# Reshaping a minibinder for YcnE

The target was YcnE, a putative monooxygenase from Bacillales.

Target sequence: MIAIEAKLEVQPAKRTEFLEATKALVDGSRLEAGNVSYDLFQSTEDENVFMMIEKWEDQAAVETHNTSAHFGQFVAFAQTALAKPLDVQTFTV

Starting binder: SVRLTPEERRERDRLARELRRALRRYREDGSGAREIKDAIWAFYALLYRVVEDQPEATSLADEAERYVPGAIMGQGLRENSERILEIMERLQ

In silico complex, binder last:
Amino acid sequence: MIAIEAKLEVQPAKRTEFLEATKALVDGSRLEAGNVSYDLFQSTEDENVFMMIEKWEDQAAVETHNTSAHFGQFVAFAQTALAKPLDVQTFTV
Amino acid sequence: SVRLTPEERRERDRLARELRRALRRYREDGSGAREIKDAIWAFYALLYRVVEDQPEATSLADEAERYVPGAIMGQGLRENSERILEIMERLQ
């Protein structure tokens, strides 16, 4: 099983639009056959800091996700909305 | 035909130099992955700003979408980055 932690630091002015964009991302990701879980969390200390916590059955499921339309569309949006590049860590569990 | 402003061209050239340097380090010893991802992120942001002013650039942005998300996730970093560098050189 593969776990992914993606930290998202959002420009304050873009937070509402970001939250709307993540609905499509989350919904699409949860429909993927290899997805175990896909959840967005907000920092209690900074409303503009988020963590996406993902679990995938195997590396092939992760690779399918990385090339999906819903993820690609989110990445295209995110460079206009994030204050910093997407920060991703991947773990085999 | 897509045309960059002088400022956009300077940014594209800087990002291409950064990506080439980081790729060289990555090939040599596996270092530089963060610098590769940062350059790609910045280039993708530049490309979409260009698309806003010149819809003709949409086909390049669609092509970049095939490689950018994987590279940002660290998947196929060398191969995806080489494809993105080719796209950067075509953005004039």

Nothing was measured in a lab: every structure was predicted, and each mutation was judged on its computed interface.

## The binder's second helix

The first mutant changed the binder's tryptophan 41 to tyrosine. Trp41 had rested against the target's Ala78, Gln79, Leu82, Pro85 and Leu86. The model suggested that this left affinity far lower than before. No reliable bound arrangement emerged, perhaps because a single ring could not cover that mostly nonpolar patch.

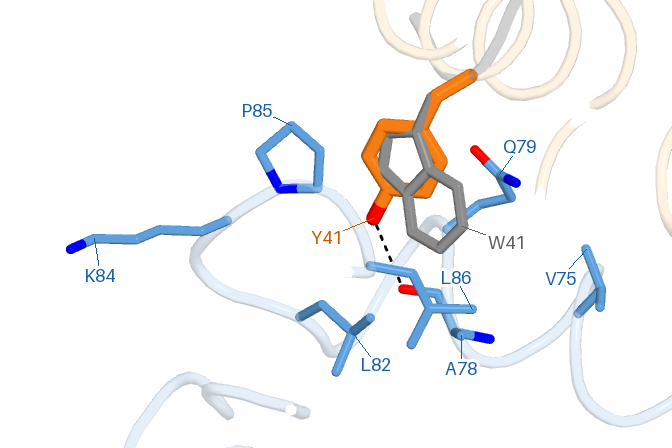
Tryptophan 41 to tyrosine, with the old side chain gray, the new one orange, and target residues including Leu82 and Pro85 blue. Dashes in these pictures mark polar contacts in a single prediction; the text follows the consensus of the predictions, so the two can differ.

Tyrosine 48 to threonine removed a ring that lay on the target's Ala76. This rendered the modelled binder about as sticky as before. Thr48 only grazed target Gln79, while binder Tyr44 gained contact with Gln79 and binder Glu65 left target Gly72. The ring seemed dispensable, but the mutation was not kept.

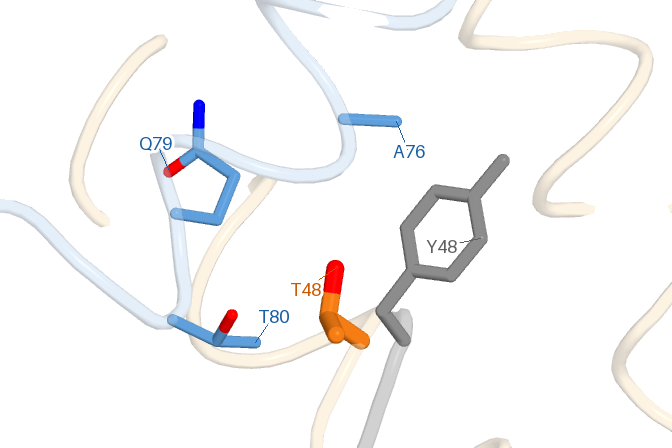
Tyrosine 48 to threonine, beside target Ala76, Gln79 and Thr80.

## Along the second and third helices

Glycine 70 to leucine added a side chain where the binder had scarcely reached target Asn66. Relative to the parent, meaning the best design so far, it made the predicted interaction stronger. Leu70 settled against target Asn66 and Thr67, probably burying surface that glycine had left open. This mutant became the parent.

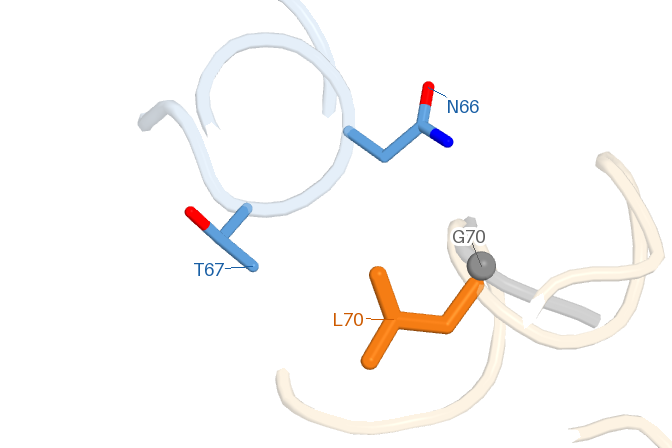
Glycine 70 to leucine, beside target Asn66 and Thr67.

Tyrosine 44 to phenylalanine took the hydroxyl off a ring touching target Val75 and Ala76. Its computed effect was to leave binding much as it was, so Tyr44 stayed. Phe44 held both contacts and added target Gln79, suggesting that the hydroxyl contributed little.

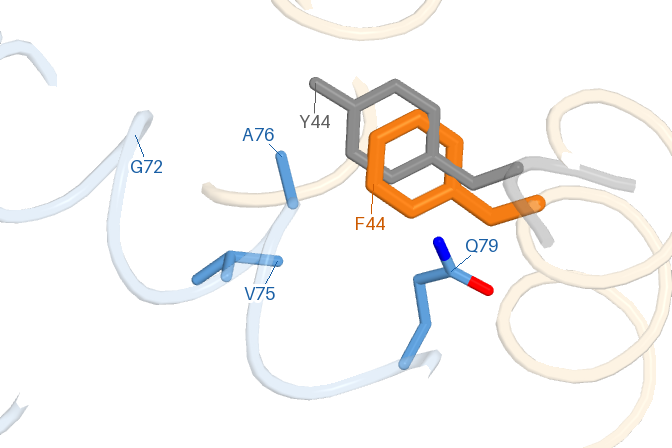
Tyrosine 44 to phenylalanine, near target Val75, Ala76 and Gln79.

Valine 68 to phenylalanine enlarged a residue that just brushed target Val75. With it, the binder was expected to bind less avidly. Phe68 made fuller contact with Val75, so the contacts alone did not explain the loss.

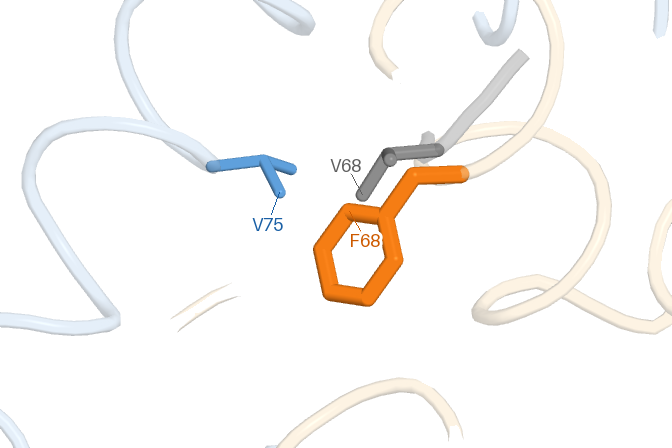
Valine 68 to phenylalanine, next to target Val75.

Tyrosine 44 to arginine put a positive charge where the ring had met target Val75 and Ala76. With the parent as the baseline, it sharply lowered predicted affinity. Arg44 touched target Ala76 and Gln79 but lost Val75, and a backbone hydrogen bond appeared between binder Trp41 and Gln79. Partly burying a charge may have cost more than that bond repaid.

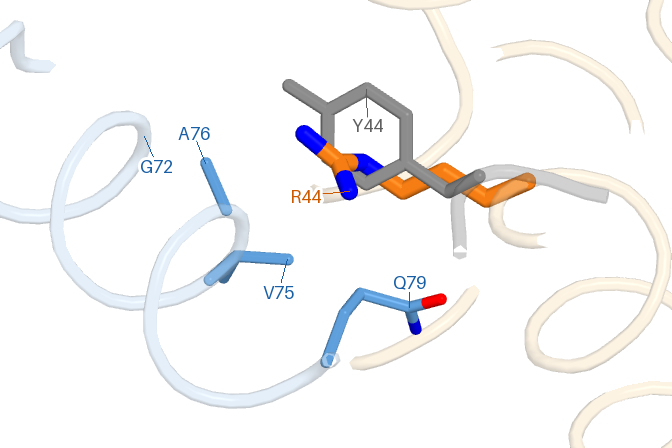
Tyrosine 44 to arginine, near target Val75, Ala76 and Gln79.

## Around the target's Leu86 and Asn66

Tryptophan 41 to arginine replaced the double ring spanning the target patch from Ala78 to Leu86. The model pointed to much lower affinity than before and could not place the binder with confidence. Arginine has a flat tip, but its charge probably suited the leucines and proline there poorly.

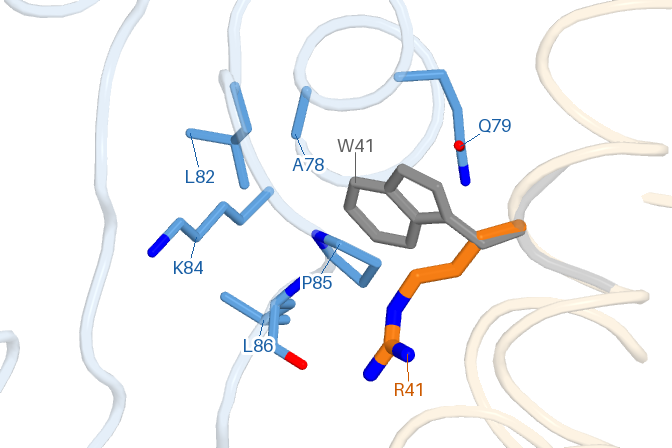
Tryptophan 41 to arginine, overlaid on the parent's pose near target Leu82, Pro85 and Leu86.

Tryptophan 41 to lysine offered the same patch a flexible chain ending in an amine. In the prediction, this rendered the binder far less sticky. Its position was again uncertain, plausibly because lysine brought a charge and no broad nonpolar face.

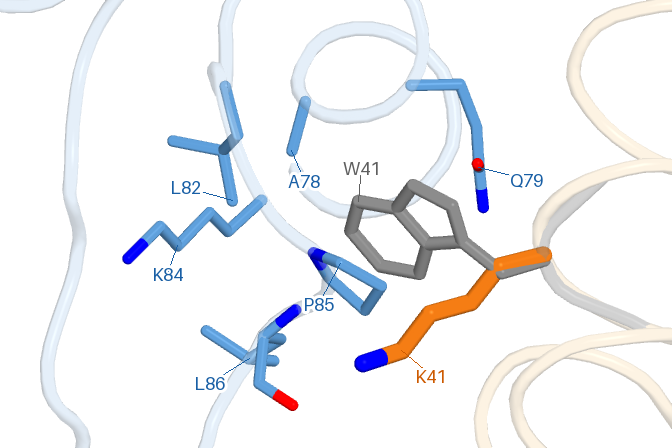
Tryptophan 41 to lysine, overlaid on the parent's pose near target Ala78, Leu82 and Pro85.

A double mutant combined leucine 70 to glutamine with isoleucine 72 to lysine. Leu70 had touched target Asn66 and Thr67, and Ile72 had touched target Leu86. Compared with the parent, the pair made the computed interaction much weaker, with no convincing complex. Giving up two hydrophobic side chains was a likely cause, though their effects could not be separated.

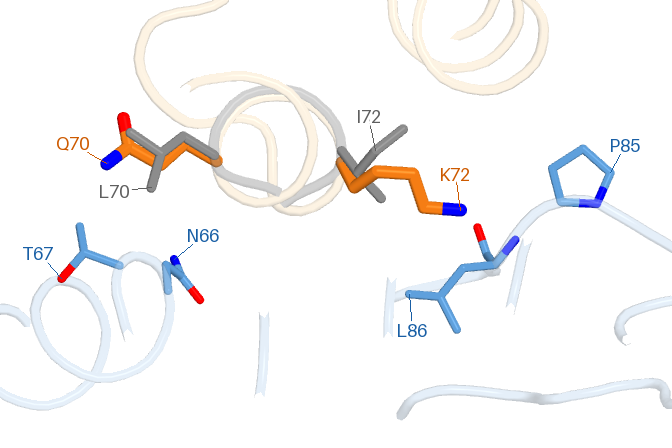
Leucine 70 to glutamine and isoleucine 72 to lysine, overlaid on the parent's pose near target Asn66, Thr67 and Leu86.

Isoleucine 72 to methionine came together with methionine 73 to phenylalanine. Ile72 had leaned on target Leu86, while Met73 had reached target Ile4, Asn66, Phe71 and Val88. What the pair did to predicted binding was weaken it greatly. Met72 only skimmed Leu86 and Val88, and Phe73 met Phe71, Leu86 and Val88 but lost Ile4 and Asn66. Both replacements were hydrophobic, so shape probably mattered at one or both sites.

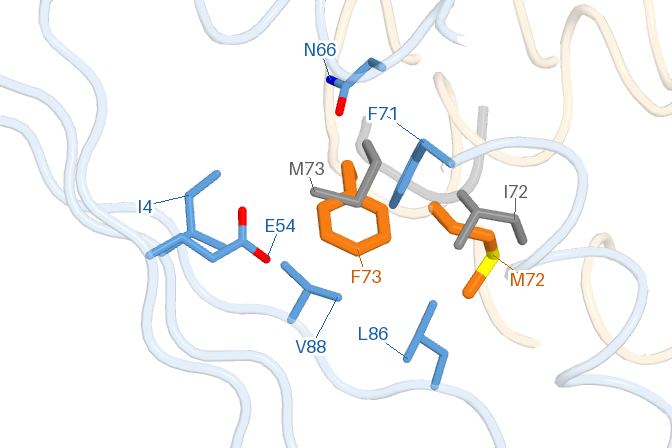
Isoleucine 72 to methionine and methionine 73 to phenylalanine, among target Ile4, Asn66, Phe71, Leu86 and Val88.

Tryptophan 41 to glutamine swapped the ring lying on target Leu82, Pro85 and their neighbours for a neutral amide. With this mutation, the binder was predicted to bind far less avidly and had no dependable placement. Charge alone therefore seemed unlikely to explain the losses at this position.

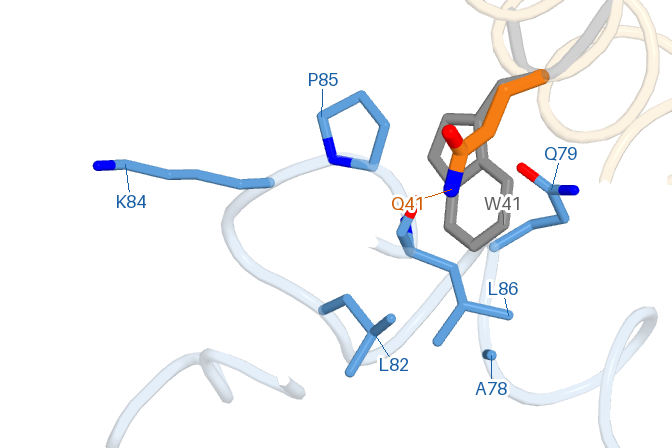
Tryptophan 41 to glutamine, overlaid on the parent's pose near target Gln79, Leu82 and Pro85.

Leucine 70 to glycine was paired with glutamine 75 to phenylalanine. Leu70 had covered target Asn66 and Thr67, while Gln75, in a binder loop, had touched target Glu63 and hydrogen-bonded to Asn66. Against the parent, the pair lowered computed affinity steeply and left the docking uncertain. The starting binder had docked with Gly70, which hinted that replacing the hydrogen-bonding amide added to the damage.

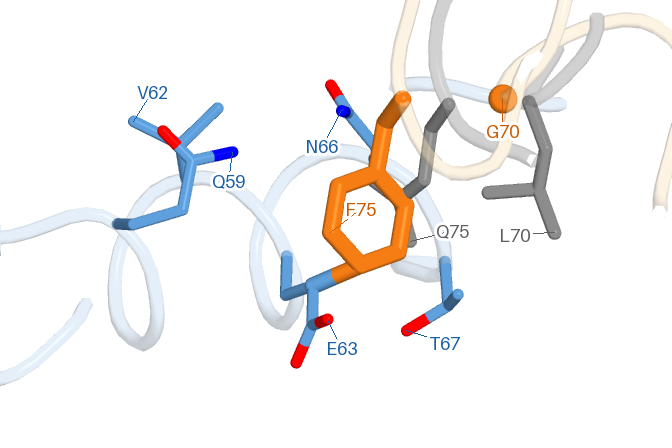
Leucine 70 to glycine and glutamine 75 to phenylalanine, near target Glu63, Asn66 and Thr67.

Tryptophan 41 to leucine put a smaller nonpolar residue where the ring had covered the target's Ala78 to Leu86 patch. The model suggested that affinity ended up far lower, and it found no trustworthy binding mode. Hydrophobicity was apparently not enough without tryptophan's size and flat shape.

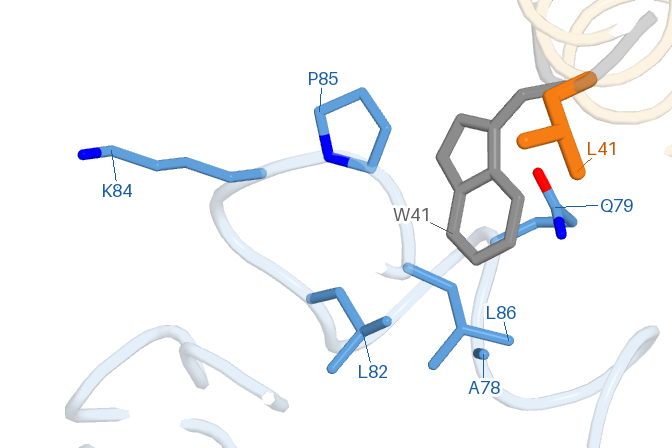
Tryptophan 41 to leucine, near target Leu82, Pro85 and Leu86.

## Facing the target helix from Phe71 to Gln79

Tyrosine 44 to glutamine came with asparagine 80 to threonine. Tyr44 had lain on target Val75 and Ala76, whereas Asn80, in the binder's fourth helix, had no consistent target contact. Together they rendered the modelled binder stickier, and both passed into the new parent. Gln44 lay against target Gln79 and hydrogen-bonded to it, binder Trp41 gained a backbone hydrogen bond with the same residue, and binder Thr80 made no lasting contact. A neutral amide may have suited Gln79 without arginine's charge penalty, but neither mutation was tested alone.

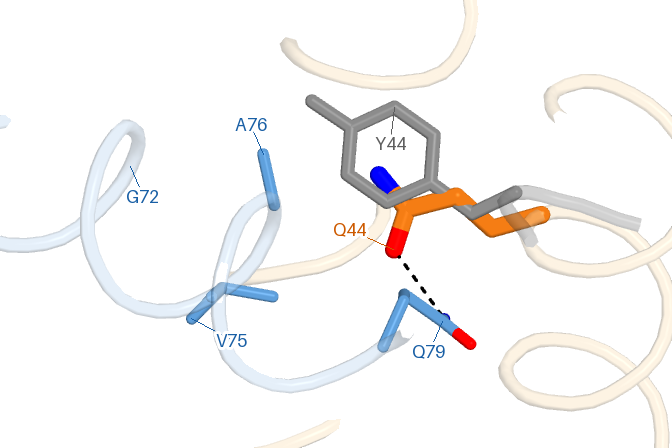
Tyrosine 44 to glutamine, near target Val75, Ala76 and Gln79.

Methionine 73 to threonine shortened the side chain that reached target Ile4, Asn66, Phe71 and Val88. Relative to the new parent, it made the predicted interaction weaker. Thr73 kept Asn66 and Phe71 and hydrogen-bonded to the former, but lost Ile4 and Val88. Binder Glu65, Val68 and Ile72 gained contacts along the target helix, while both hydrogen bonds to Gln79 disappeared. Threonine was probably too short to reach the target's strands.

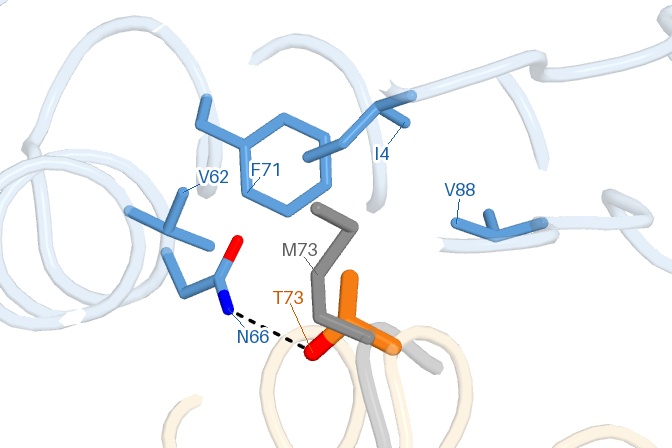
Methionine 73 to threonine, among target Ile4, Asn66, Phe71 and Val88.

Valine 68 to phenylalanine was then tried in this parent, where Val68 still only brushed target Val75. With it, the binder was expected to bind more avidly, and the mutation was kept. Phe68 itself hardly met Val75, but binder Ile72 now rested on that residue, and binder Trp41 lost target Leu86. Since the same mutation had lowered predicted affinity earlier, its effect seemed to depend on the changes at binder positions 44 and 80, perhaps through a small shift in how the helices sat.

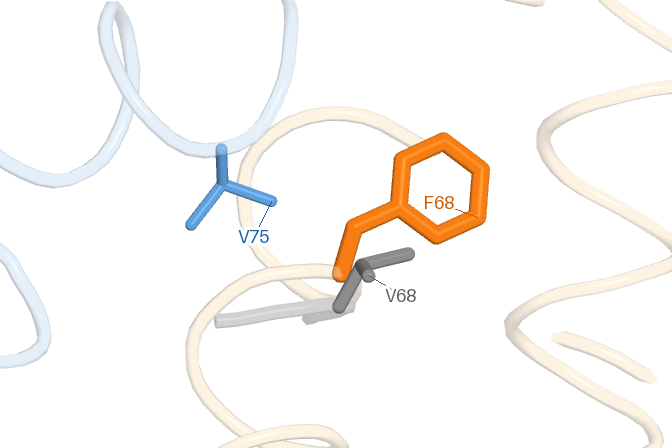
Valine 68 to phenylalanine, beside target Val75.

Phenylalanine 68 to leucine exchanged the ring grazing target Val75 for a branched chain. Its computed effect on binding was to weaken it greatly. Leu68 pressed against target Val75 and Gln79, and binder Trp41 regained target Leu86, so the contacts offered no clear explanation.

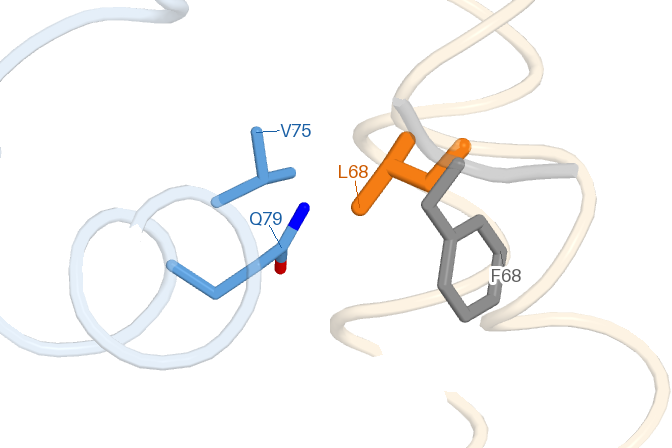
Phenylalanine 68 to leucine, beside target Val75 and Gln79.

## The whole interface

The best design carried tyrosine 44 to glutamine, valine 68 to phenylalanine, glycine 70 to leucine and asparagine 80 to threonine. It was predicted to bind far better than the starting binder, with a confidently modelled interface.

Final binder: SVRLTPEERRERDRLARELRRALRRYREDGSGAREIKDAIWAFQALLYRVVEDQPEATSLADEAERYFPLAIMGQGLRETSERILEIMERLQ

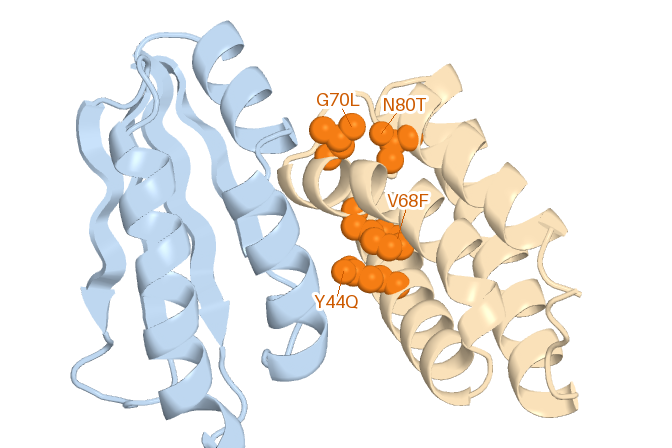
The final complex, with the target pale blue, the binder pale orange and the side chains that differ from the start as orange spheres.

The predictions favored tryptophan at binder position 41, spread over target Ala78, Gln79, Leu82 and Pro85. On the third helix, they favored well-fitted hydrophobic residues: Leu70 against target Asn66, Ile72 against target Val75 and Leu86, and the long, flexible Met73 reaching target Ile4, Phe71 and Val88. Binder Ala45 and Pro69 also sat in the interface but were never varied, and Tyr48 tolerated threonine.

Neutral amides supplied polar contacts, although each was tested only alongside another mutation. Binder Gln75 hydrogen-bonded to target Asn66, and in the final model binder Gln44 touched target Gln79 while bonding to the backbone of target Val75. Phenylalanine was favored at binder position 68 only once Gln44 and Thr80 were present.

The predictions argued against smaller or charged residues at binder position 41, arginine at 44, leucine at 68, threonine at 73, and making 70 and 72 polar together. Added contacts alone were a poor guide, since several mutants gained them and still lost predicted affinity.